The starting design was an antibody Fv directed against a DUF3006 domain-containing protein from Nanoarchaeota, and it met the target with loops from both VH and VL. All structures were computed, and every statement about binding came from a prediction of interface quality, not from a measurement. Residues were numbered sequentially along each chain, without an antibody numbering scheme.

Target sequence: MYESFDYIKEGIIYGKIKNIMKDKVIIEISGKEYAFDKPVDINKLNLGDYVRFYMKNNNIIYIEKISQNLYENIKKILESLNE

Starting design: VH: QVQLVQSGAEVKKPGASVKVSCKASGYTFTYYSMHWVRQAPGQGLEWMGRIRPKSGDTKYAPRLQDRVTMTRDTSTSTVYMELSSLRSEDTAVYYCARIIHTDVHPKAVWGQGTTVTVSS VL: DVVMTQSPLSLPVTLGQPASISCKSSQSLELPDGLSILNWFQQRPGQSPRRLIYKVPMGVSGVPDRFSGSGSGTDFTLKISRVEAEDVGVYYCMQYSKEPHTFGQGTRLEIK

The predicted pose of the binder on its target:
């Protein structure tokens, strides 16, 4: 089962695409997998892409690929603070 | 729903130790650090340290590191903060808190606080 | 240690008027992508703190839209567009980018 998350009023989140399903996208965030409703414009992304996505009212509003270097630098900071 | 419940108030003399507990429920205890923050009467918040429940790894504020010890019991989902060699300036409300920076848990969860009074 | 400096420390406000609280850090709080890791907490009388803003400008669900955070790097502002009676309390900024984590001194908001 995927991890649960709080209701997200607004946020910018960093993760890695783990799976793209019929109705959901599975994104790994800080080593844990979360299921989100697929945004309408997911077609530009692939499994394994590192992403930054903006959420509003619990929906992904836009999602974009980011470089592995940027992701790893941010991930290192966030993991040291959260784990 | 996520909840942190702390042990009750303590009255101590200078030189004694106090151990405060914080029981977590409503989430996977080992996933996230638990922080301890204290607040002296009429004063601001002071970060004391954190413990990573999975490994038991700790980091303490430099001002307190010689006197503070944080531990956990994963079987009861409980963290402990022990402060030794108590002084009157250690009189405060002590909070445990799950403070997570990842956007998927934007709410911080705080315990109800434990009042520790150090008086001669 | 990163020093967090709030101003003002005491903020009396008339109901319905705006309020603004400044927080300055001794070091940049920016992530590599330019967003800043700064928390704002509200502590109502007799209660535990609650998080209002977890990363500037991002608000927490259940927090009214009249609360907003702004700023970047070392200079940050919490604004309340229209103060209500329930907003009485102490507001703290907190840097979360480095250990030891540190708080500002707090700003006590009171109704005139």
């Amino acid at each position: 089962m995927y991890e649960s998350f709080d209701y997200i009023k607004e946020g910018i989140i960093y993760g890695k695409i783990k799976n793209i399903m019929k109705d959901k996208v599975i994104i790994e965030i800080s080593g844990k997998e979360y299921a989100f409703d697929k945004p309408v414009d997911i077609n530009k992304l692939n499994l394994g892409d590192y992403v930054r996505f903006y959420m509003k009212n619990n929906n992904i509003i836009y999602i974009e690929k980011i470089s592995q270097n940027l992701y790893e630098n941010i991930k290192k900071i966030l993991e040291s603070l959260n784990e | 729903q996520v909840q942190l419940v702390q042990s009750g108030a303590e009255v101590k003399k200078p030189g004694a130790s106090v151990k405060v507990s914080c029981k977590a429920s409503g989430y996977t205890f080992t996933y996230y650090s638990m922080h301890w923050v204290r607040q002296a009467p009429g004063q601001g918040l002071e970060w004391m340290g954190r413990i990573r429940p999975k490994s038991g790894d700790t980091k303490y504020a430099p001002r307190l590191q010689d006197r503070v010890t944080m531990t956990r019991d994963t079987s009861t989902s409980t963290v402990y903060m022990e402060l030794s060699s108590l002084r009157s300036e250690d009189t405060a409300v002590y909070y445990c808190a799950r403070i997570i920076h990842t956007d998927v848990h934007p709410k911080a969860v705080w315990g109800q606080g434990t009042t520790v009074t150090v008086s001669s | 240690d990163v020093v967090m400096t709030q101003s003002p420390l005491s903020l009396p406000v008339t109901l319905g008027q705006p309020a603004s609280i400044s927080c300055k850090s001794s070091q940049s709080l920016e992530l590599p992508d330019g967003l800043s890791i700064l928390n704002w907490f509200q502590q109502r009388p007799g209660q535990s703190p609650r998080r209002l803003i977890y990363k500037v400008p991002m608000g927490v669900s259940g927090v009214p839209d009249r609360f907003s955070g702004s700023g970047s790097g070392t200079d940050f502002t919490l604004k309340i567009s229209r103060v209500e009676a329930e907003d009485v309390g102490v507001y703290y900024c907190m840097q979360y980018s480095k250990e030891p984590h540190t708080f500002g001194q707090g700003t006590r908001l009171e109704i005139k």

VH Ser33, Arg52, Ile100 and His101, together with VL Tyr96, surrounded the target's C-terminal end. In CDR-H3, VH Asp103 and Val104 lay against target Ile13 and its surroundings. CDR-L1 rested on a helical surface including target Ile74 and Ile77, while CDR-L2 and the nearby framework followed target Tyr7 to Ile12. This design was the first incumbent, the best so far, on which each step was built and against which it was judged.

Under the replacement VL D33N, predicted affinity for the target went down. In CDR-L1, Asp33 had formed a salt bridge with target Arg52, hydrogen-bonded to Tyr14 and rested against Leu70 and Ile74. Asparagine has a similar shape but no charge. The variant could not be placed reliably on the target, however, so the structural cause remained uncertain. The replacement was dropped.

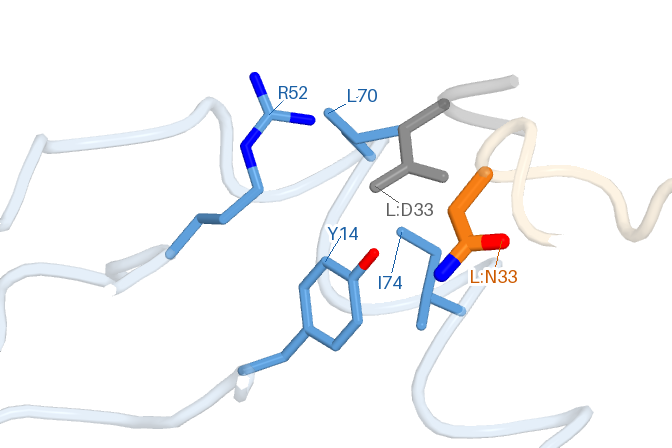
VL D33N laid onto the earlier design's pose, with the old side chain in gray, the new one in orange and target Tyr14, Arg52, Leu70 and Ile74 in blue. These views use one predicted model apiece and draw its polar contacts as dashes; the discussion ignores those that don't recur across predictions.

The variant combining VH Y31Q and VL D33P showed essentially unchanged predicted binding. In CDR-H1, Gln31 gave up the tyrosine's contacts with target Glu3 and Lys32, while VL Pro33 only grazed target Arg52 and Leu70. The pose shifted, bringing VH Val104 and Pro106 against target Tyr7, which may have offset the losses. The salt bridge was thus dispensable in this combination. The starting design remained the incumbent.

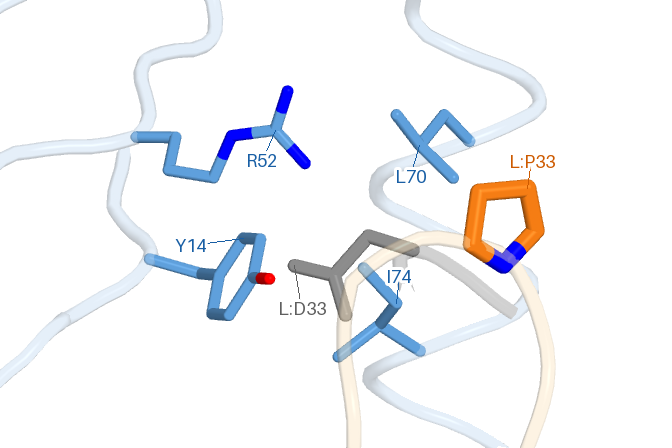
VL D33P with target Tyr14, Arg52, Leu70 and Ile74.

Versus the incumbent, the variant with VH S33K and VL Y96M was predicted to be the stronger binder. VH Lys33 kept the serine's main-chain hydrogen bond with target Asn82, lay along Leu81 to Glu83, and bonded to the backbone of Ser80 instead of Glu83. A long, positively charged side chain generally suits the exposed carbonyls at a helix end. In CDR-L3, Met96 lost the tyrosine's hydrogen bond to target Leu81 and most of its packing. Because the pose also moved, neither replacement could be credited alone. Both were carried forward.

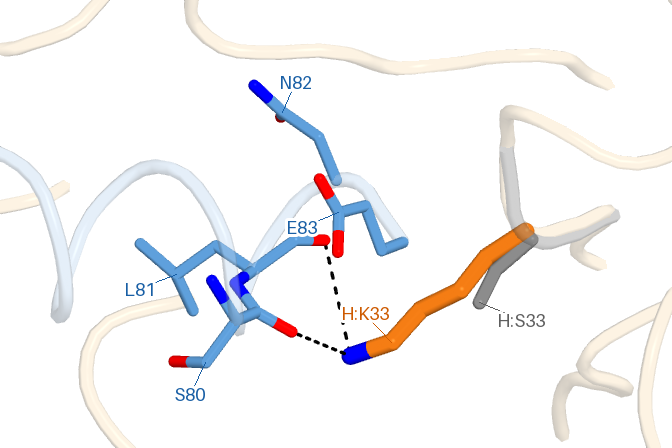
VH S33K, with the old binder laid onto the new pose, beside target Ser80, Leu81, Asn82 and Glu83.

Under VL M58N, predicted affinity rose sharply. In CDR-L2, Met58 had leaned against target Ile8, Gly11 and Ile12. Asn58 stayed against Gly11 and added a hydrogen bond to the backbone of Ile12, a residue that VL Pro57 now also contacted. A short amide probably served this strand better because it could pair with a main-chain polar group that methionine merely covered. This variant became the incumbent.

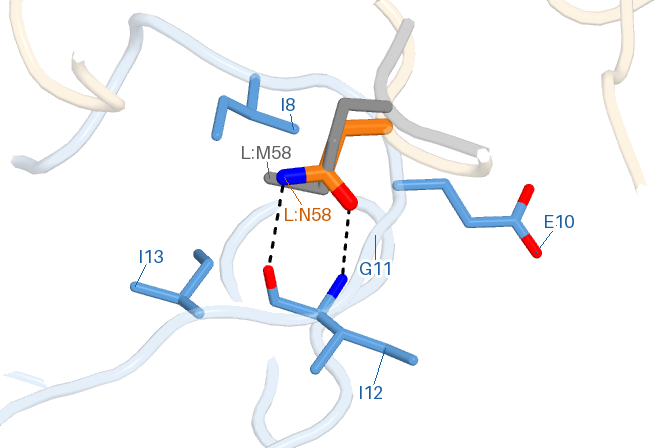
VL M58N with target Ile8, Glu10, Gly11, Ile12 and Ile13.

The variant carrying VH I100P and VL S61N showed about the same modelled binding. In CDR-H3, proline withdrew from target Asn82, against which isoleucine had rested. In CDR-L2, Asn61 preserved the serine's hydrogen bonds to the backbone of target Asp6 and Tyr7, and extended its packing to Asp6 and Ile8. The effects may have cancelled, or both may have been small. Neither replacement was kept.

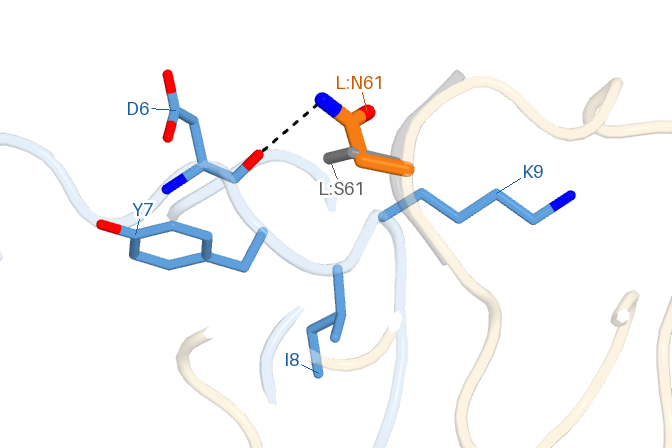
VL S61N with target Asp6, Tyr7, Ile8 and Lys9.

Versus the incumbent, the VL G59A variant was expected to be an equally good binder. Glycine and alanine at this CDR-L2 position made the same main-chain hydrogen bonds with target Lys9 and Glu10. The added methyl group was accommodated but found no contact of its own, and the incumbent stood.

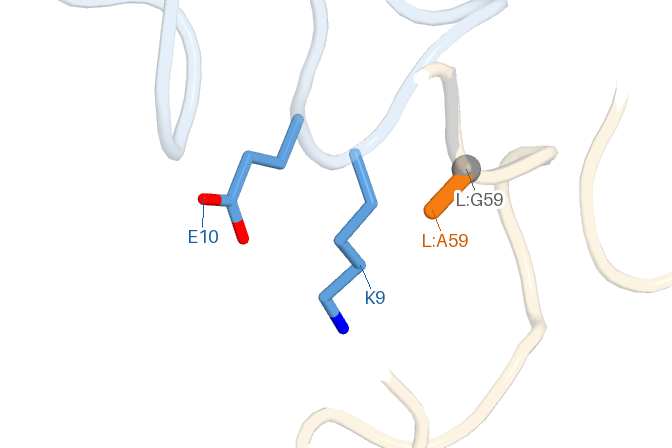
VL G59A with target Lys9 and Glu10.

Under VH V104A, computed affinity held steady. In CDR-H3, valine had touched target Tyr7, Ser30 and Tyr34, whereas alanine reached only Tyr7. Either the lost packing mattered little, or gains nearby made up for it, among them a hydrogen bond from VH Asp103 to the backbone of target Tyr14. Valine was retained.

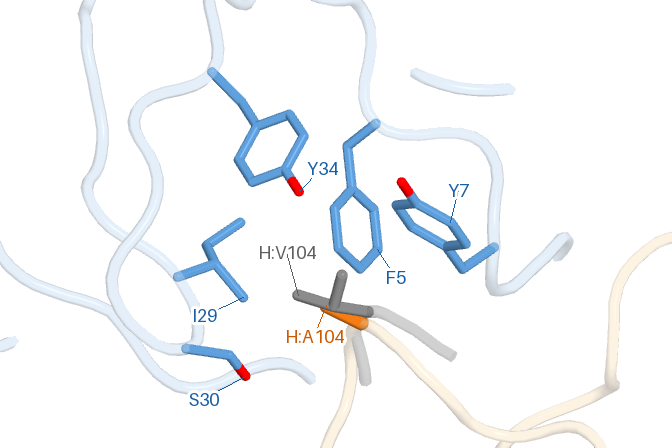
VH V104A with target Phe5, Tyr7, Ile29, Ser30 and Tyr34.

The VH H105Y variant showed no appreciable change in predicted binding. The CDR-H3 histidine had only brushed target Tyr7, and the larger tyrosine ring settled against it. This closer aromatic contact brought no evident benefit, and the replacement was not adopted.

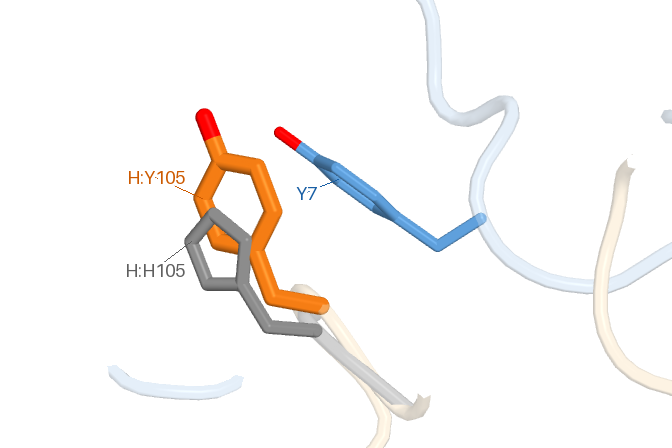
VH H105Y with target Tyr7.

Versus the incumbent, the variant with VL I37M and V60I was predicted to be the weaker binder. In CDR-L1, Met37 kept the isoleucine's contact with target Leu81 and also reached Leu78. In CDR-L2, position 60 stayed at the margin of target Tyr7 and Lys9 with either side chain. VH Asp103 lost its contact with target Ile8, but it had also done so in an earlier, neutral step, so the contacts did not explain the decline. The pair was discarded.

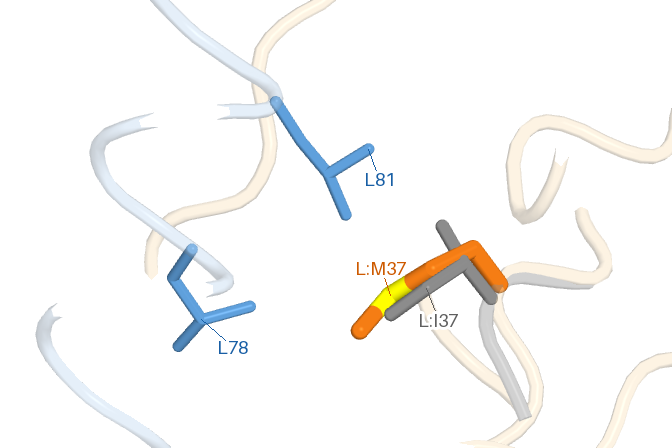
VL I37M with target Leu78 and Leu81.

Under VH Y31K and K33A, both in CDR-H1, modelled affinity stayed level. Position 31 remained peripheral to target Asn82 and Glu83. Ala33 lost the lysine's side-chain contacts with the helix end but kept the main-chain bond to target Asn82, and VH Arg52 picked up a hydrogen bond to the backbone of target Ser80. Lysine therefore seemed replaceable here, perhaps because the arginine took over part of its role. The incumbent was unchanged.

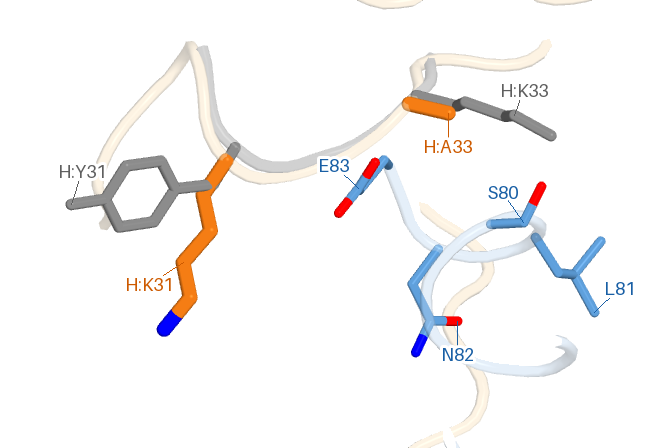
VH K33A and Y31K with target Ser80, Leu81, Asn82 and Glu83.

The variant combining VH T102D and VL G59L showed improved predicted binding. In CDR-H3, Asp102 hydrogen-bonded to target Ser30, as threonine had. VL Leu59 preserved the main-chain pairing with target Lys9 and Glu10 and added packing against Lys9, whose long aliphatic stem can accommodate a hydrophobic neighbor. VH Asp103 also gained a bond to the backbone of target Tyr14. Leucine's greater reach than glycine or alanine was a plausible contributor, but the step did not separate the replacements. Both entered the incumbent.

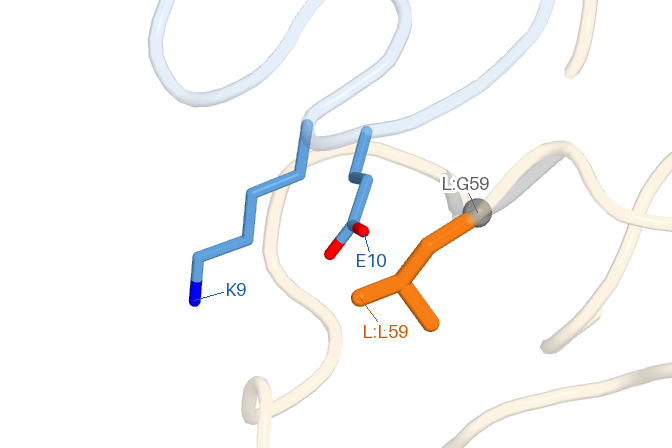
VL G59L with target Lys9 and Glu10.

Versus this incumbent, the VH R52A variant was computed to bind about equally well. In CDR-H2, arginine had lain against target Glu83 and hydrogen-bonded to its backbone, while alanine scarcely reached it. These contacts apparently contributed little, as is common at a mobile chain terminus. The replacement was not carried forward.

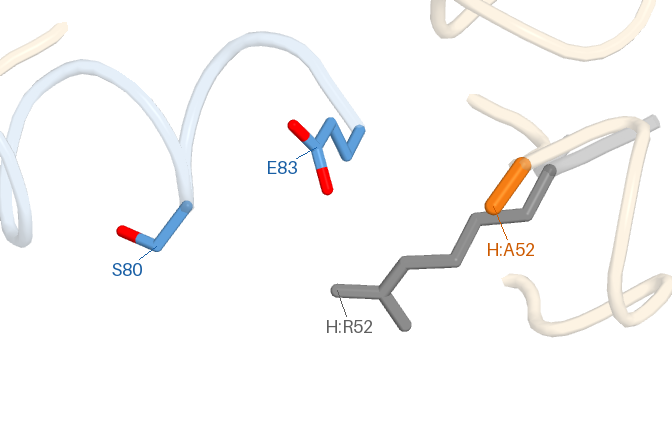
VH R52A with target Ser80 and Glu83.

Under VL L35T and L59D, predicted affinity fell. In CDR-L1, Leu35 had covered target Ile12, and the smaller, more polar threonine made only glancing contact with Tyr14. VL Asp59 kept the main-chain bonds but lost the packing against target Lys9 and put a negative charge near Glu10. Reduced hydrophobic contact and charge repulsion could each have contributed. Both leucines were retained.

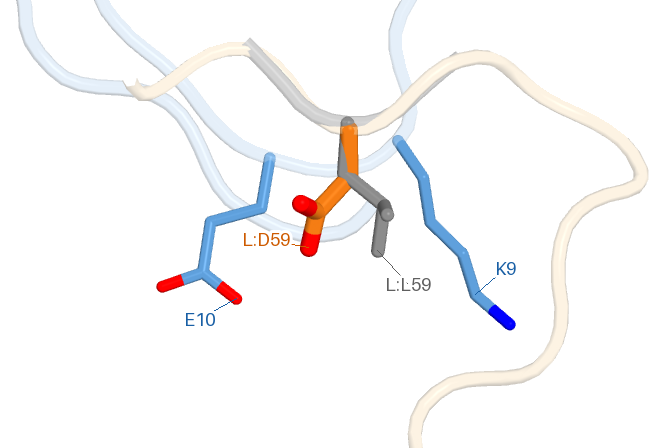
VL L59D with target Lys9 and Glu10.

The VH R52N variant showed predicted binding similar to the incumbent's. Asparagine maintained the hydrogen bond to the backbone of target Glu83 without the arginine's packing. Together with the alanine result, this suggested that neither length nor positive charge was required here. Arginine stayed in place.

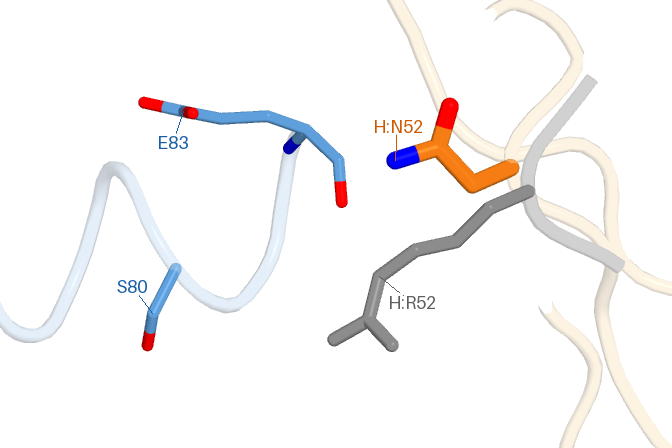
VH R52N with target Ser80 and Glu83.

Versus the incumbent, the variant with VH I100T and H101G was expected to bind more weakly. Thr100 largely lost contact with target Asn82, and Gly101 kept its backbone bond to Asn82 but had no side chain to rest on Leu81. Further along CDR-H3, Asp102 switched from target Ser30 to Asn82, and Asp103 parted from target Ile13. The smaller residues probably cost packing and let the loop rearrange, although their separate effects were unresolved. The pair was rejected.

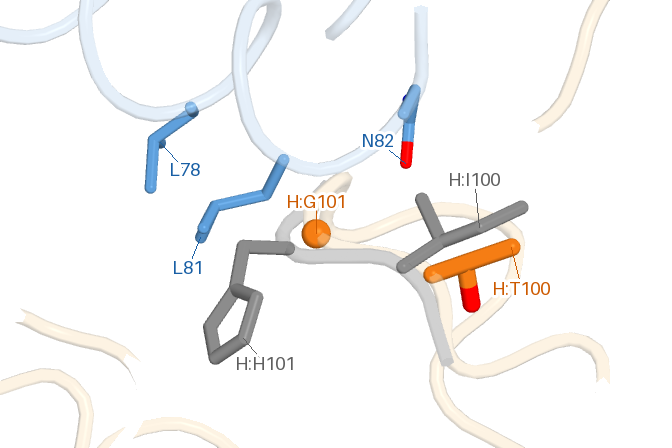
VH H101G and I100T with target Leu78, Leu81 and Asn82.

Under VL S61Q, computed affinity was essentially unchanged. Serine had hydrogen-bonded to the backbone of target Asp6, Tyr7 and Ile8. Glutamine kept only the main-chain bond with Tyr7 and lay against Asp6, Tyr7 and Lys9, apparently an even exchange of polar contacts for packing. Serine was retained.

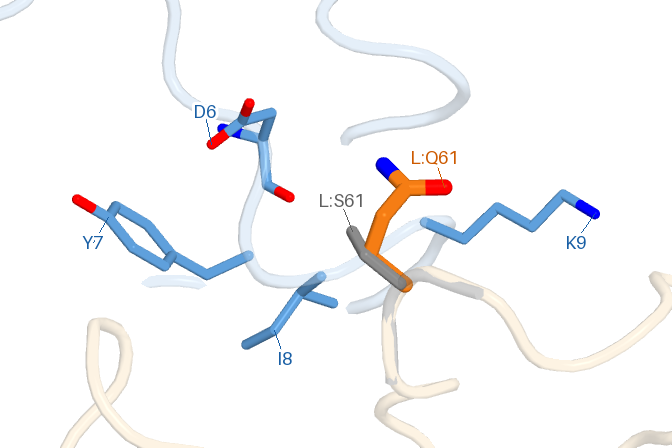
VL S61Q with target Asp6, Tyr7, Ile8 and Lys9.

The best design overall carried VH S33K and T102D with VL M58N, G59L and Y96M. It was predicted to bind far better than the starting design, and its interface was modelled with confidence.

Final design: VH: QVQLVQSGAEVKKPGASVKVSCKASGYTFTYYKMHWVRQAPGQGLEWMGRIRPKSGDTKYAPRLQDRVTMTRDTSTSTVYMELSSLRSEDTAVYYCARIIHDDVHPKAVWGQGTTVTVSS VL: DVVMTQSPLSLPVTLGQPASISCKSSQSLELPDGLSILNWFQQRPGQSPRRLIYKVPNLVSGVPDRFSGSGSGTDFTLKISRVEAEDVGVYYCMQMSKEPHTFGQGTRLEIK

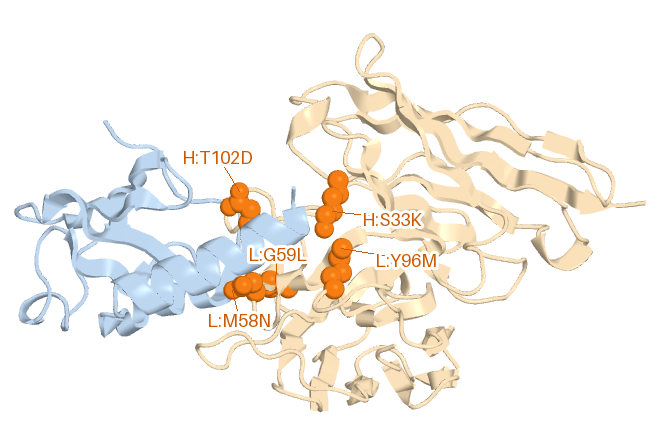
The whole final complex, with the target in pale blue, the binder in pale orange and the side chains that differ from the start as orange spheres.

Above all, the predictions favored a CDR-L2 that paired with the target backbone from Asp6 to Ile12. The clearest preference was for the short amide of asparagine over methionine at VL 58. VL 59 and 61 supplied main-chain bonds, and leucine at VL 59, lying against target Lys9, was favored jointly with VH Asp102. At the target's C-terminal end, the predictions favored VH Lys33 together with VL Met96, although the lysine side chain did not appear essential, and the bulk of VH Ile100 and His101 beside target Leu81 and Asn82. They also supported keeping hydrophobic VL Leu35 over target Ile12 and VL Asp33 facing target Arg52.

The changes to avoid, by the same predictions, were asparagine at VL 33, an acid at VL 59 near target Glu10 combined with threonine at VL 35, the pairing of VL Met37 with Ile60, and shrinking VH 100 and 101 together. VH 31, 52, 104 and 105 and VL 61 tolerated the replacements tried, and added contact alone did not ensure a gain in predicted affinity.